# Fitting a minibinder to a hydrogenase maturation endopeptidase

An aspartate sits among the hydrophobic side chains of this binding site, a negative charge in the company of phenylalanine, leucine and isoleucine. It belongs to the target, a HyaD/HybD family hydrogenase maturation endopeptidase from Desulfobacterales.

Target sequence: MANNIAGPDPDVSLSKELSHQPNRDVLILGIGNILLSDEGAGIKALEILRERYSVPDQVELIDGGTIGFELLYNIENRSHLIIVDAVKSGKPPGTVVRINDPHAFFQKKISPHQIGLCDVLALADISNALPKNMVLFGIEPKHVSTGLDISPEVKKGIYTVVDEIAVYLRNINLSL

Starting binder, 74 residues: MSERIKKYVKKLKELAEKNDIELILGKEGENPDAFLLALARALRSMKELIKTGDVDIVMAIEDDGSYVEVRKKN

Every structure and binding outcome here is computed, not measured in a laboratory.

The aspartate is the target's Asp119. The binder's second helix lies across it and the nearby Phe69 and Leu123, while the first helix reaches the target's Glu76 and Ile126. Each candidate is built on the current lead, the best design so far, and compared with it.

## R41L

If the starting design acquires R41L, which way does binding move?

Prediction: Probably nowhere; the lead stays.

The binder's Arg41, on the second helix, forms a salt bridge with the target's Asp119 and hydrogen bonds to the backbone of Ser111 and Gln114. Leucine makes no lasting contact. Other contacts shift, and gains such as a salt bridge from binder Arg4 to target Glu76 may offset the loss.

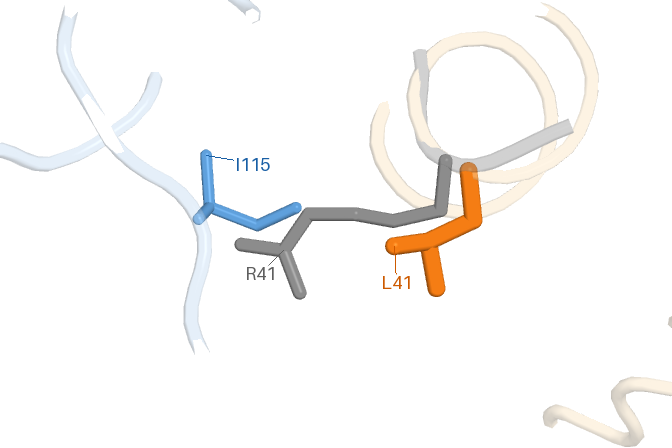
R41L near target Ile115, with the old binder laid onto the new pose, the old side chain gray, the new one orange and the target blue. These views use one predicted model apiece and draw its polar contacts as dashes; a bond that most other predictions lack is treated as absent in the text.

## A40K

Is binding to the target worse or better with A40K?

Prediction: Far worse.

The binder's Ala40, on the second helix, rests against the target's Asp119 and Leu123. With lysine, the binder has no reliable placement. Pairing with the aspartate looks attractive, but the space probably cannot hold so long a side chain.

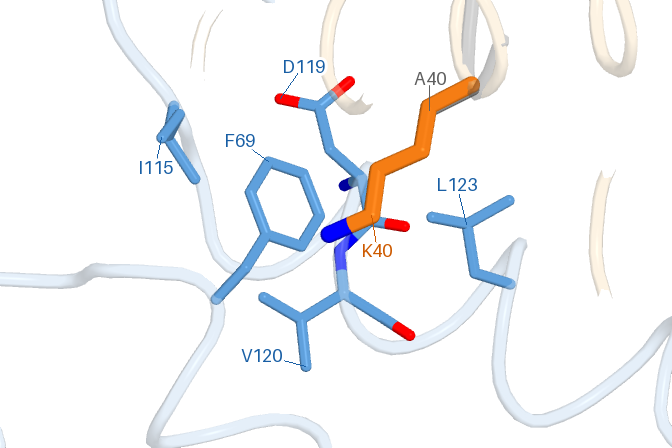
A40K laid onto the earlier pose, among target Phe69, Asp119 and Leu123.

## K11L

What does K11L do to the binder's affinity?

Prediction: Lowers it.

Like the lysine it replaces on the first helix, leucine touches the target's Ile126 and Ser127, so its greater hydrophobicity brings no new partner. The salt bridge between binder Lys7 and target Glu76 disappears, which may contribute to the decline.

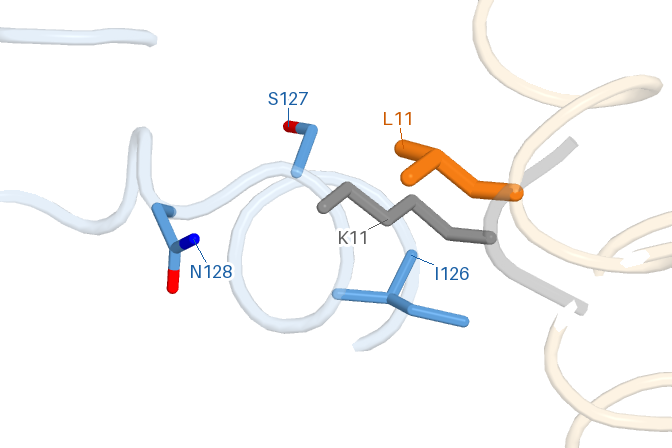
K11L beside target Ile126, Ser127 and Asn128.

## L36A

Suppose the current lead takes on L36A: where does binding go?

Prediction: Sharply downward, most likely.

The binder's Leu36 extends from the second helix to the target's Phe69 and Leu123. Alanine leaves the complex without a dependable arrangement, probably because a methyl group cannot cover this hydrophobic patch.

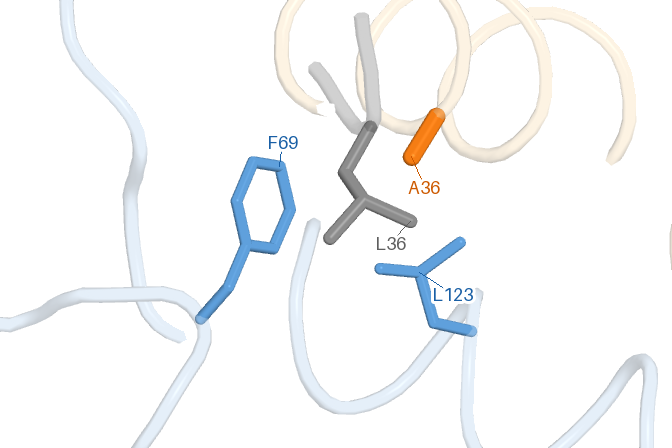
L36A facing target Phe69 and Leu123.

## Y8F, A40V and L43F

Is binding better or worse with Y8F, A40V and L43F together?

Prediction: Worse.

In the lead, binder Tyr8 touches target Leu72, Leu123 and Ser127 and hydrogen bonds to Glu76, while binder Leu43 meets target Ala122 and Ile126. This candidate removes the tyrosine hydroxyl and adds bulk at positions 40 and 43. Its placement is uncertain, and no single replacement can be blamed.

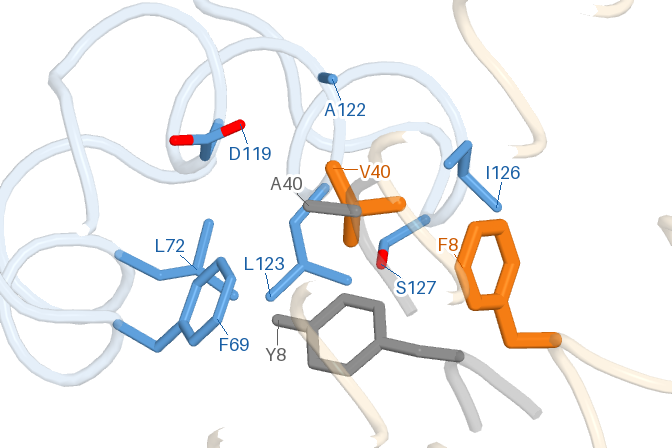
Y8F and A40V with target Leu72, Asp119, Leu123 and Ser127.

## A40N

How does A40N affect affinity for the target?

Prediction: Lowers it greatly.

Asparagine is much shorter than lysine, yet again no clear binding arrangement emerges. The spot where alanine meets the target's Asp119 and Leu123 seems too tight even for an amide, which would also be costly to bury without hydrogen bond partners.

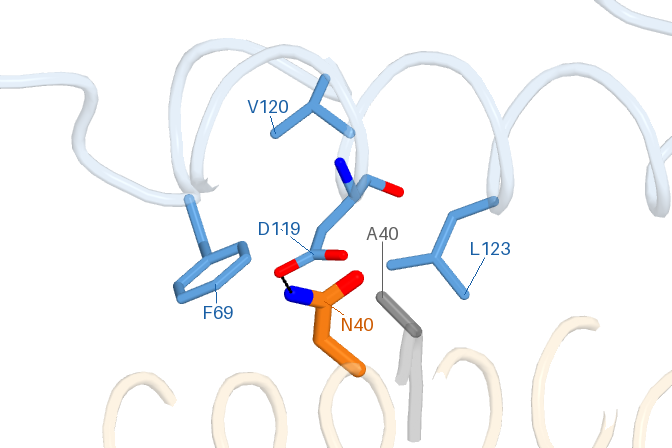
A40N among target Phe69, Asp119, Val120 and Leu123.

## A40R

If the current lead acquires A40R, in which direction does binding move?

Prediction: Steeply downward, most likely.

Arginine could in principle pair with the target's Asp119, but the modelled binder finds no settled position. As with lysine and asparagine, crowding of the space that alanine fills is the simplest inference.

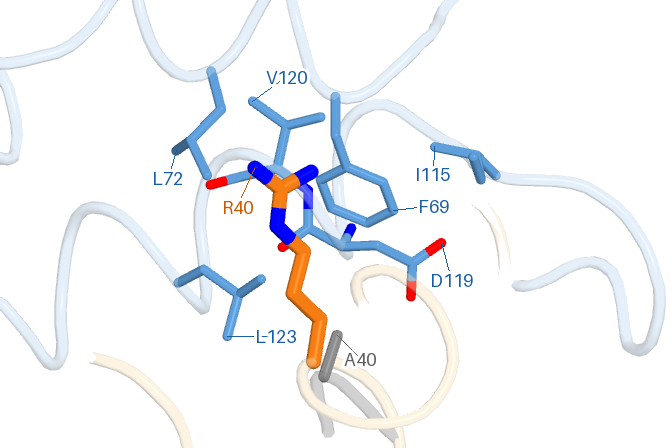
A40R laid onto the earlier pose, near target Phe69, Asp119 and Leu123.

## R44L

Is binding worse or better with R44L?

Prediction: Better, and this candidate becomes the current lead.

The binder's Arg44, on the second helix, hydrogen bonds to the backbone of target Gln107 and touches Ile110. Leucine instead nestles against Gln107, Cys118 and Ala122, a partly nonpolar surface that plausibly suits it. On the first helix, Arg4 takes over the salt bridge to target Glu76 from Lys7, and Tyr8 trades target Leu72 and Glu76 for Ile126.

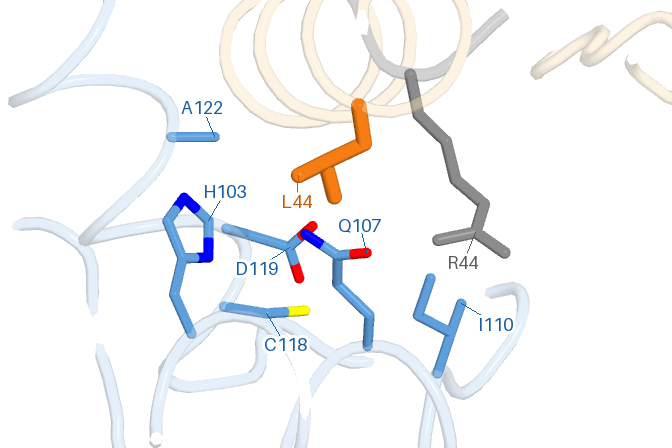
R44L with target Gln107, Ile110, Cys118 and Ala122.

## K47Y

What does K47Y do to affinity?

Prediction: Lowers it.

The binder's Lys47, further along the second helix, forms a salt bridge with target Asp125. Tyrosine leans on target Ile126 instead, and the binder sits differently. The new contact apparently does not repay the lost charge pair.

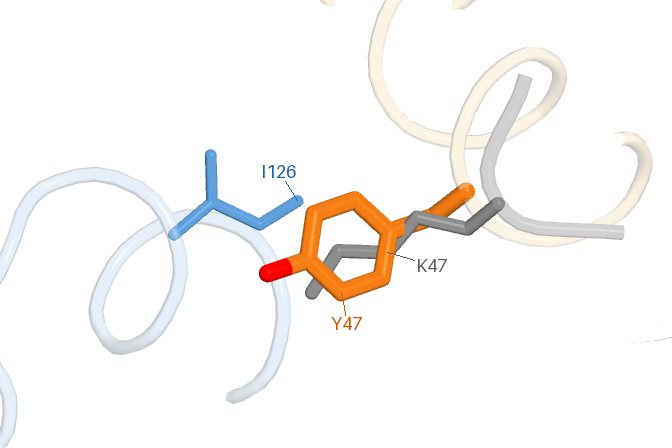
K47Y beside target Ile126, with the old binder laid onto the new pose.

## L12P

Imagine the current lead with L12P: which way does binding go?

Prediction: Far downward, in all likelihood.

The binder's Leu12 contacts target Ile126 from the first helix. With proline, no trustworthy complex emerges. Proline lacks the backbone hydrogen that helical bonding needs, so it may distort the helix as well as remove a hydrophobic contact.

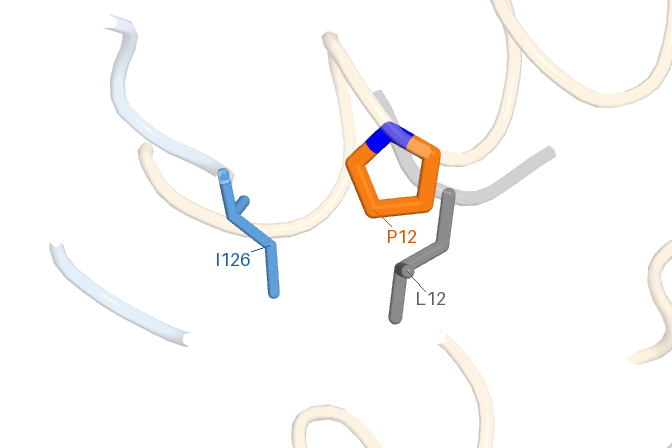
L12P next to target Ile126.

## L36F

Does binding become worse or better with L36F?

Prediction: Much worse.

Phenylalanine keeps this position hydrophobic, but the binder loses its well-defined placement. Since both a smaller and a larger side chain fare badly, the surface formed by the target's Phe69 and Leu123 appears to select for leucine's size and shape.

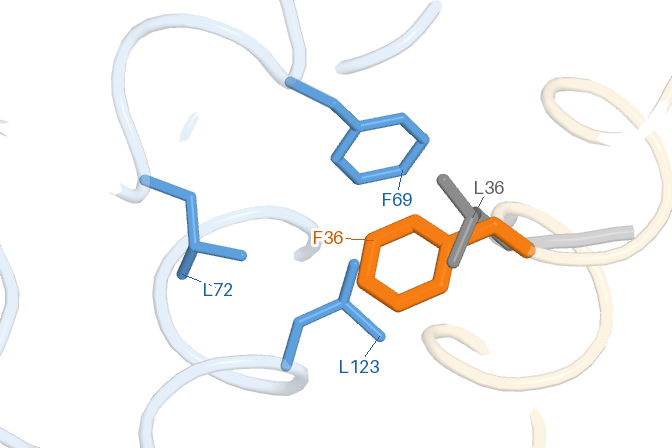
L36F laid onto the earlier pose, against target Phe69, Leu72 and Leu123.

## L43Y

What effect does L43Y have on affinity?

Prediction: Raises it, so L43Y joins R44L in the current lead.

Before the replacement, the binder's Leu43 lies against the target's Ala122, Asp125 and Ile126. Tyrosine keeps those contacts and adds a hydrogen bond to Asp125. A ring tipped with a hydroxyl seems well matched to this border between nonpolar and charged surface. Binder Met1 also picks up a contact with target Tyr73.

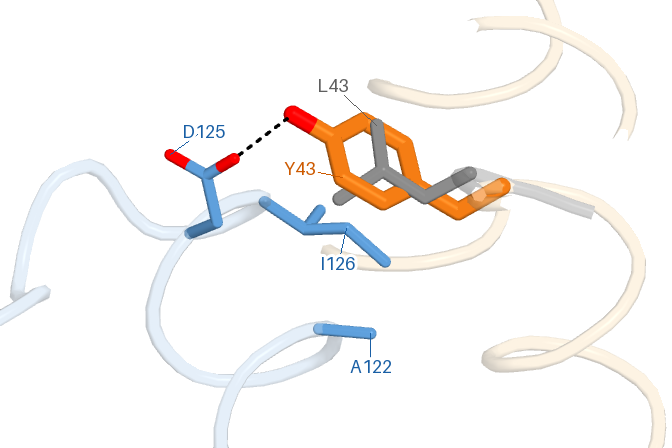
L43Y with target Ala122, Asp125 and Ile126.

## K11N

If K11N enters the current lead, where does binding move?

Prediction: It probably stays flat, and lysine is kept.

The binder's Lys11 rests against target Ile126, whereas asparagine hydrogen bonds to that residue's backbone. The contact between binder Met1 and target Tyr73 is lost. The exchange looks about even, and the earlier leucine result suggests that this position may prefer polar side chains.

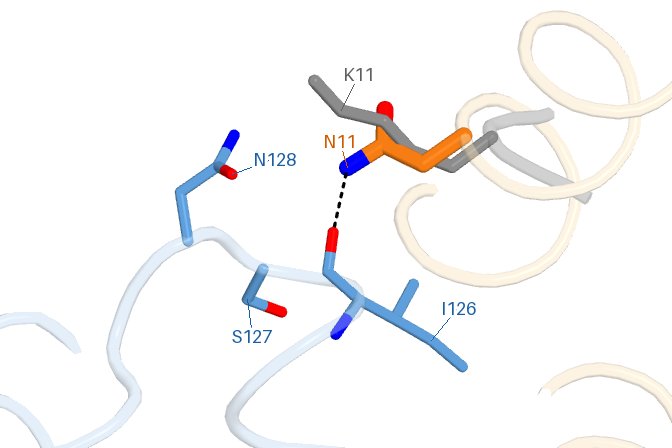
K11N beside target Ile126, Ser127 and Asn128.

## I61L

Is binding worse or better with I61L?

Prediction: Neither; it is about unchanged, and the lead stands.

The binder's Ile61, on the second strand, only grazes the target's His113. Leucine brushes Pro112 and His113 just as lightly. A conservative replacement at the fringe presumably has little to alter.

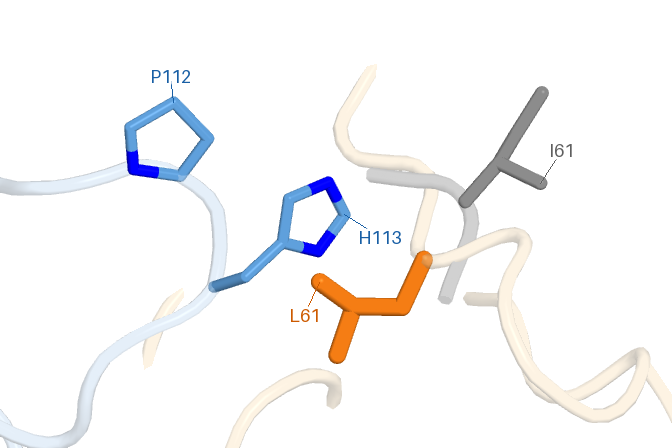
I61L near target Pro112 and His113.

## L12F, R41E and E62L

What do L12F, R41E and E62L together do to affinity?

Prediction: Lower it severely.

In the lead, binder Leu12 touches target Ile126, binder Arg41 engages target Asp119 and the adjoining loop, and binder Glu62 skims target His113 from the second strand. The candidate cannot be placed with confidence. Glutamate at position 41 could repel Asp119, a penalty that leucine avoids, but its effect cannot be separated from those of the other replacements.

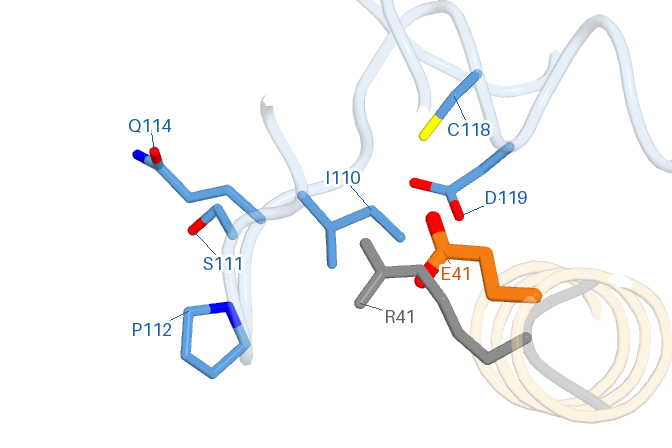
R41E laid onto the earlier pose, near target Ser111, Gln114 and Asp119.

## L23F, G26K and S66F

If the current lead acquires L23F, G26K and S66F, which way does binding move?

Prediction: Upward, most likely, and all three are carried forward.

Binder positions 23 and 26 lie on the first strand and position 66 on the third. None holds a persistent contact with the target before or after, and binder Asp33 loses its contact with target Phe69. The contacts do not explain the gain. An effect on the binder's own fold is possible, but no replacement can be credited individually.

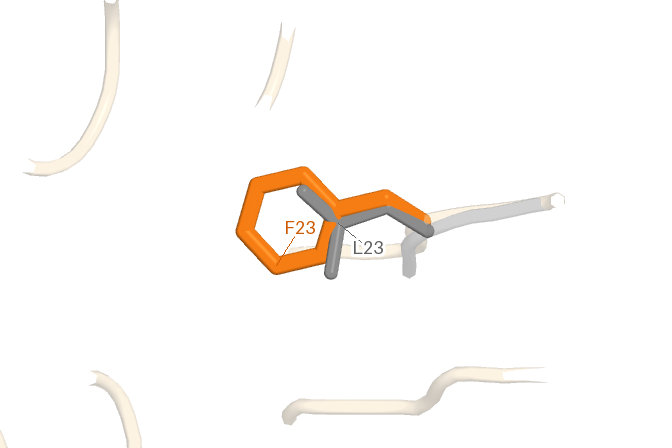
L23F, with no target residue close enough to be drawn.

## The design with L23F, G26K, L43Y, R44L and S66F

The best design overall carries these five replacements. It is predicted to bind far better than the start, and its interface is modelled with confidence.

Final sequence: MSERIKKYVKKLKELAEKNDIEFILKKEGENPDAFLLALARAYLSMKELIKTGDVDIVMAIEDDGFYVEVRKKN

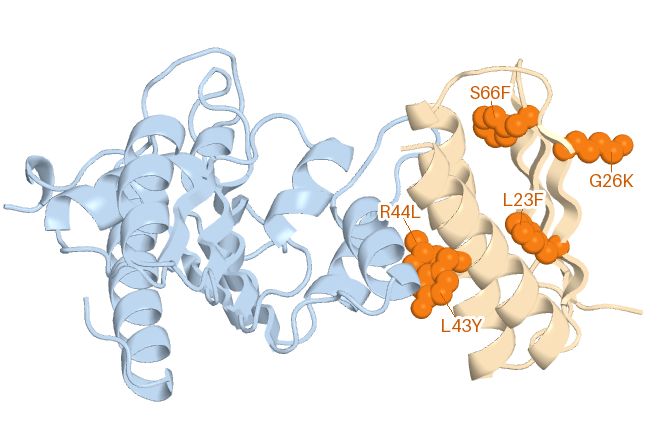
The whole final complex, with the target pale blue, the binder pale orange and the side chains that differ from the start as orange spheres.

## What this target wants from a binder

The predictions favor a closely fitted second helix. It carries leucine at position 36 against the target's Phe69 and Leu123, and a small alanine at 40 against Asp119 and Leu123. Tyrosine at 43 offers both packing and a hydrogen bond to target Asp125, leucine at 44 meets target Gln107 and Ala122, and lysine at 47 balances the charge of Asp125. Binder Arg41 pairs with target Asp119, although leucine is tolerated there in the starting design. Binder Leu37 also lines this face, but no candidate tests it.

On the first helix, the favored design surrounds target Ile126 with Tyr8, Leu12 and a polar residue at 11, while Arg4 pairs with target Glu76. Strand positions away from the interface may matter too, for reasons that remain unclear.

The predictions argue against larger polar or charged side chains at binder position 40, shrinking or enlarging Leu36, leucine at 11, proline at 12, and trading Lys47 for tyrosine. A negative charge at 41 is also suspect, though it appears only in combination with other replacements.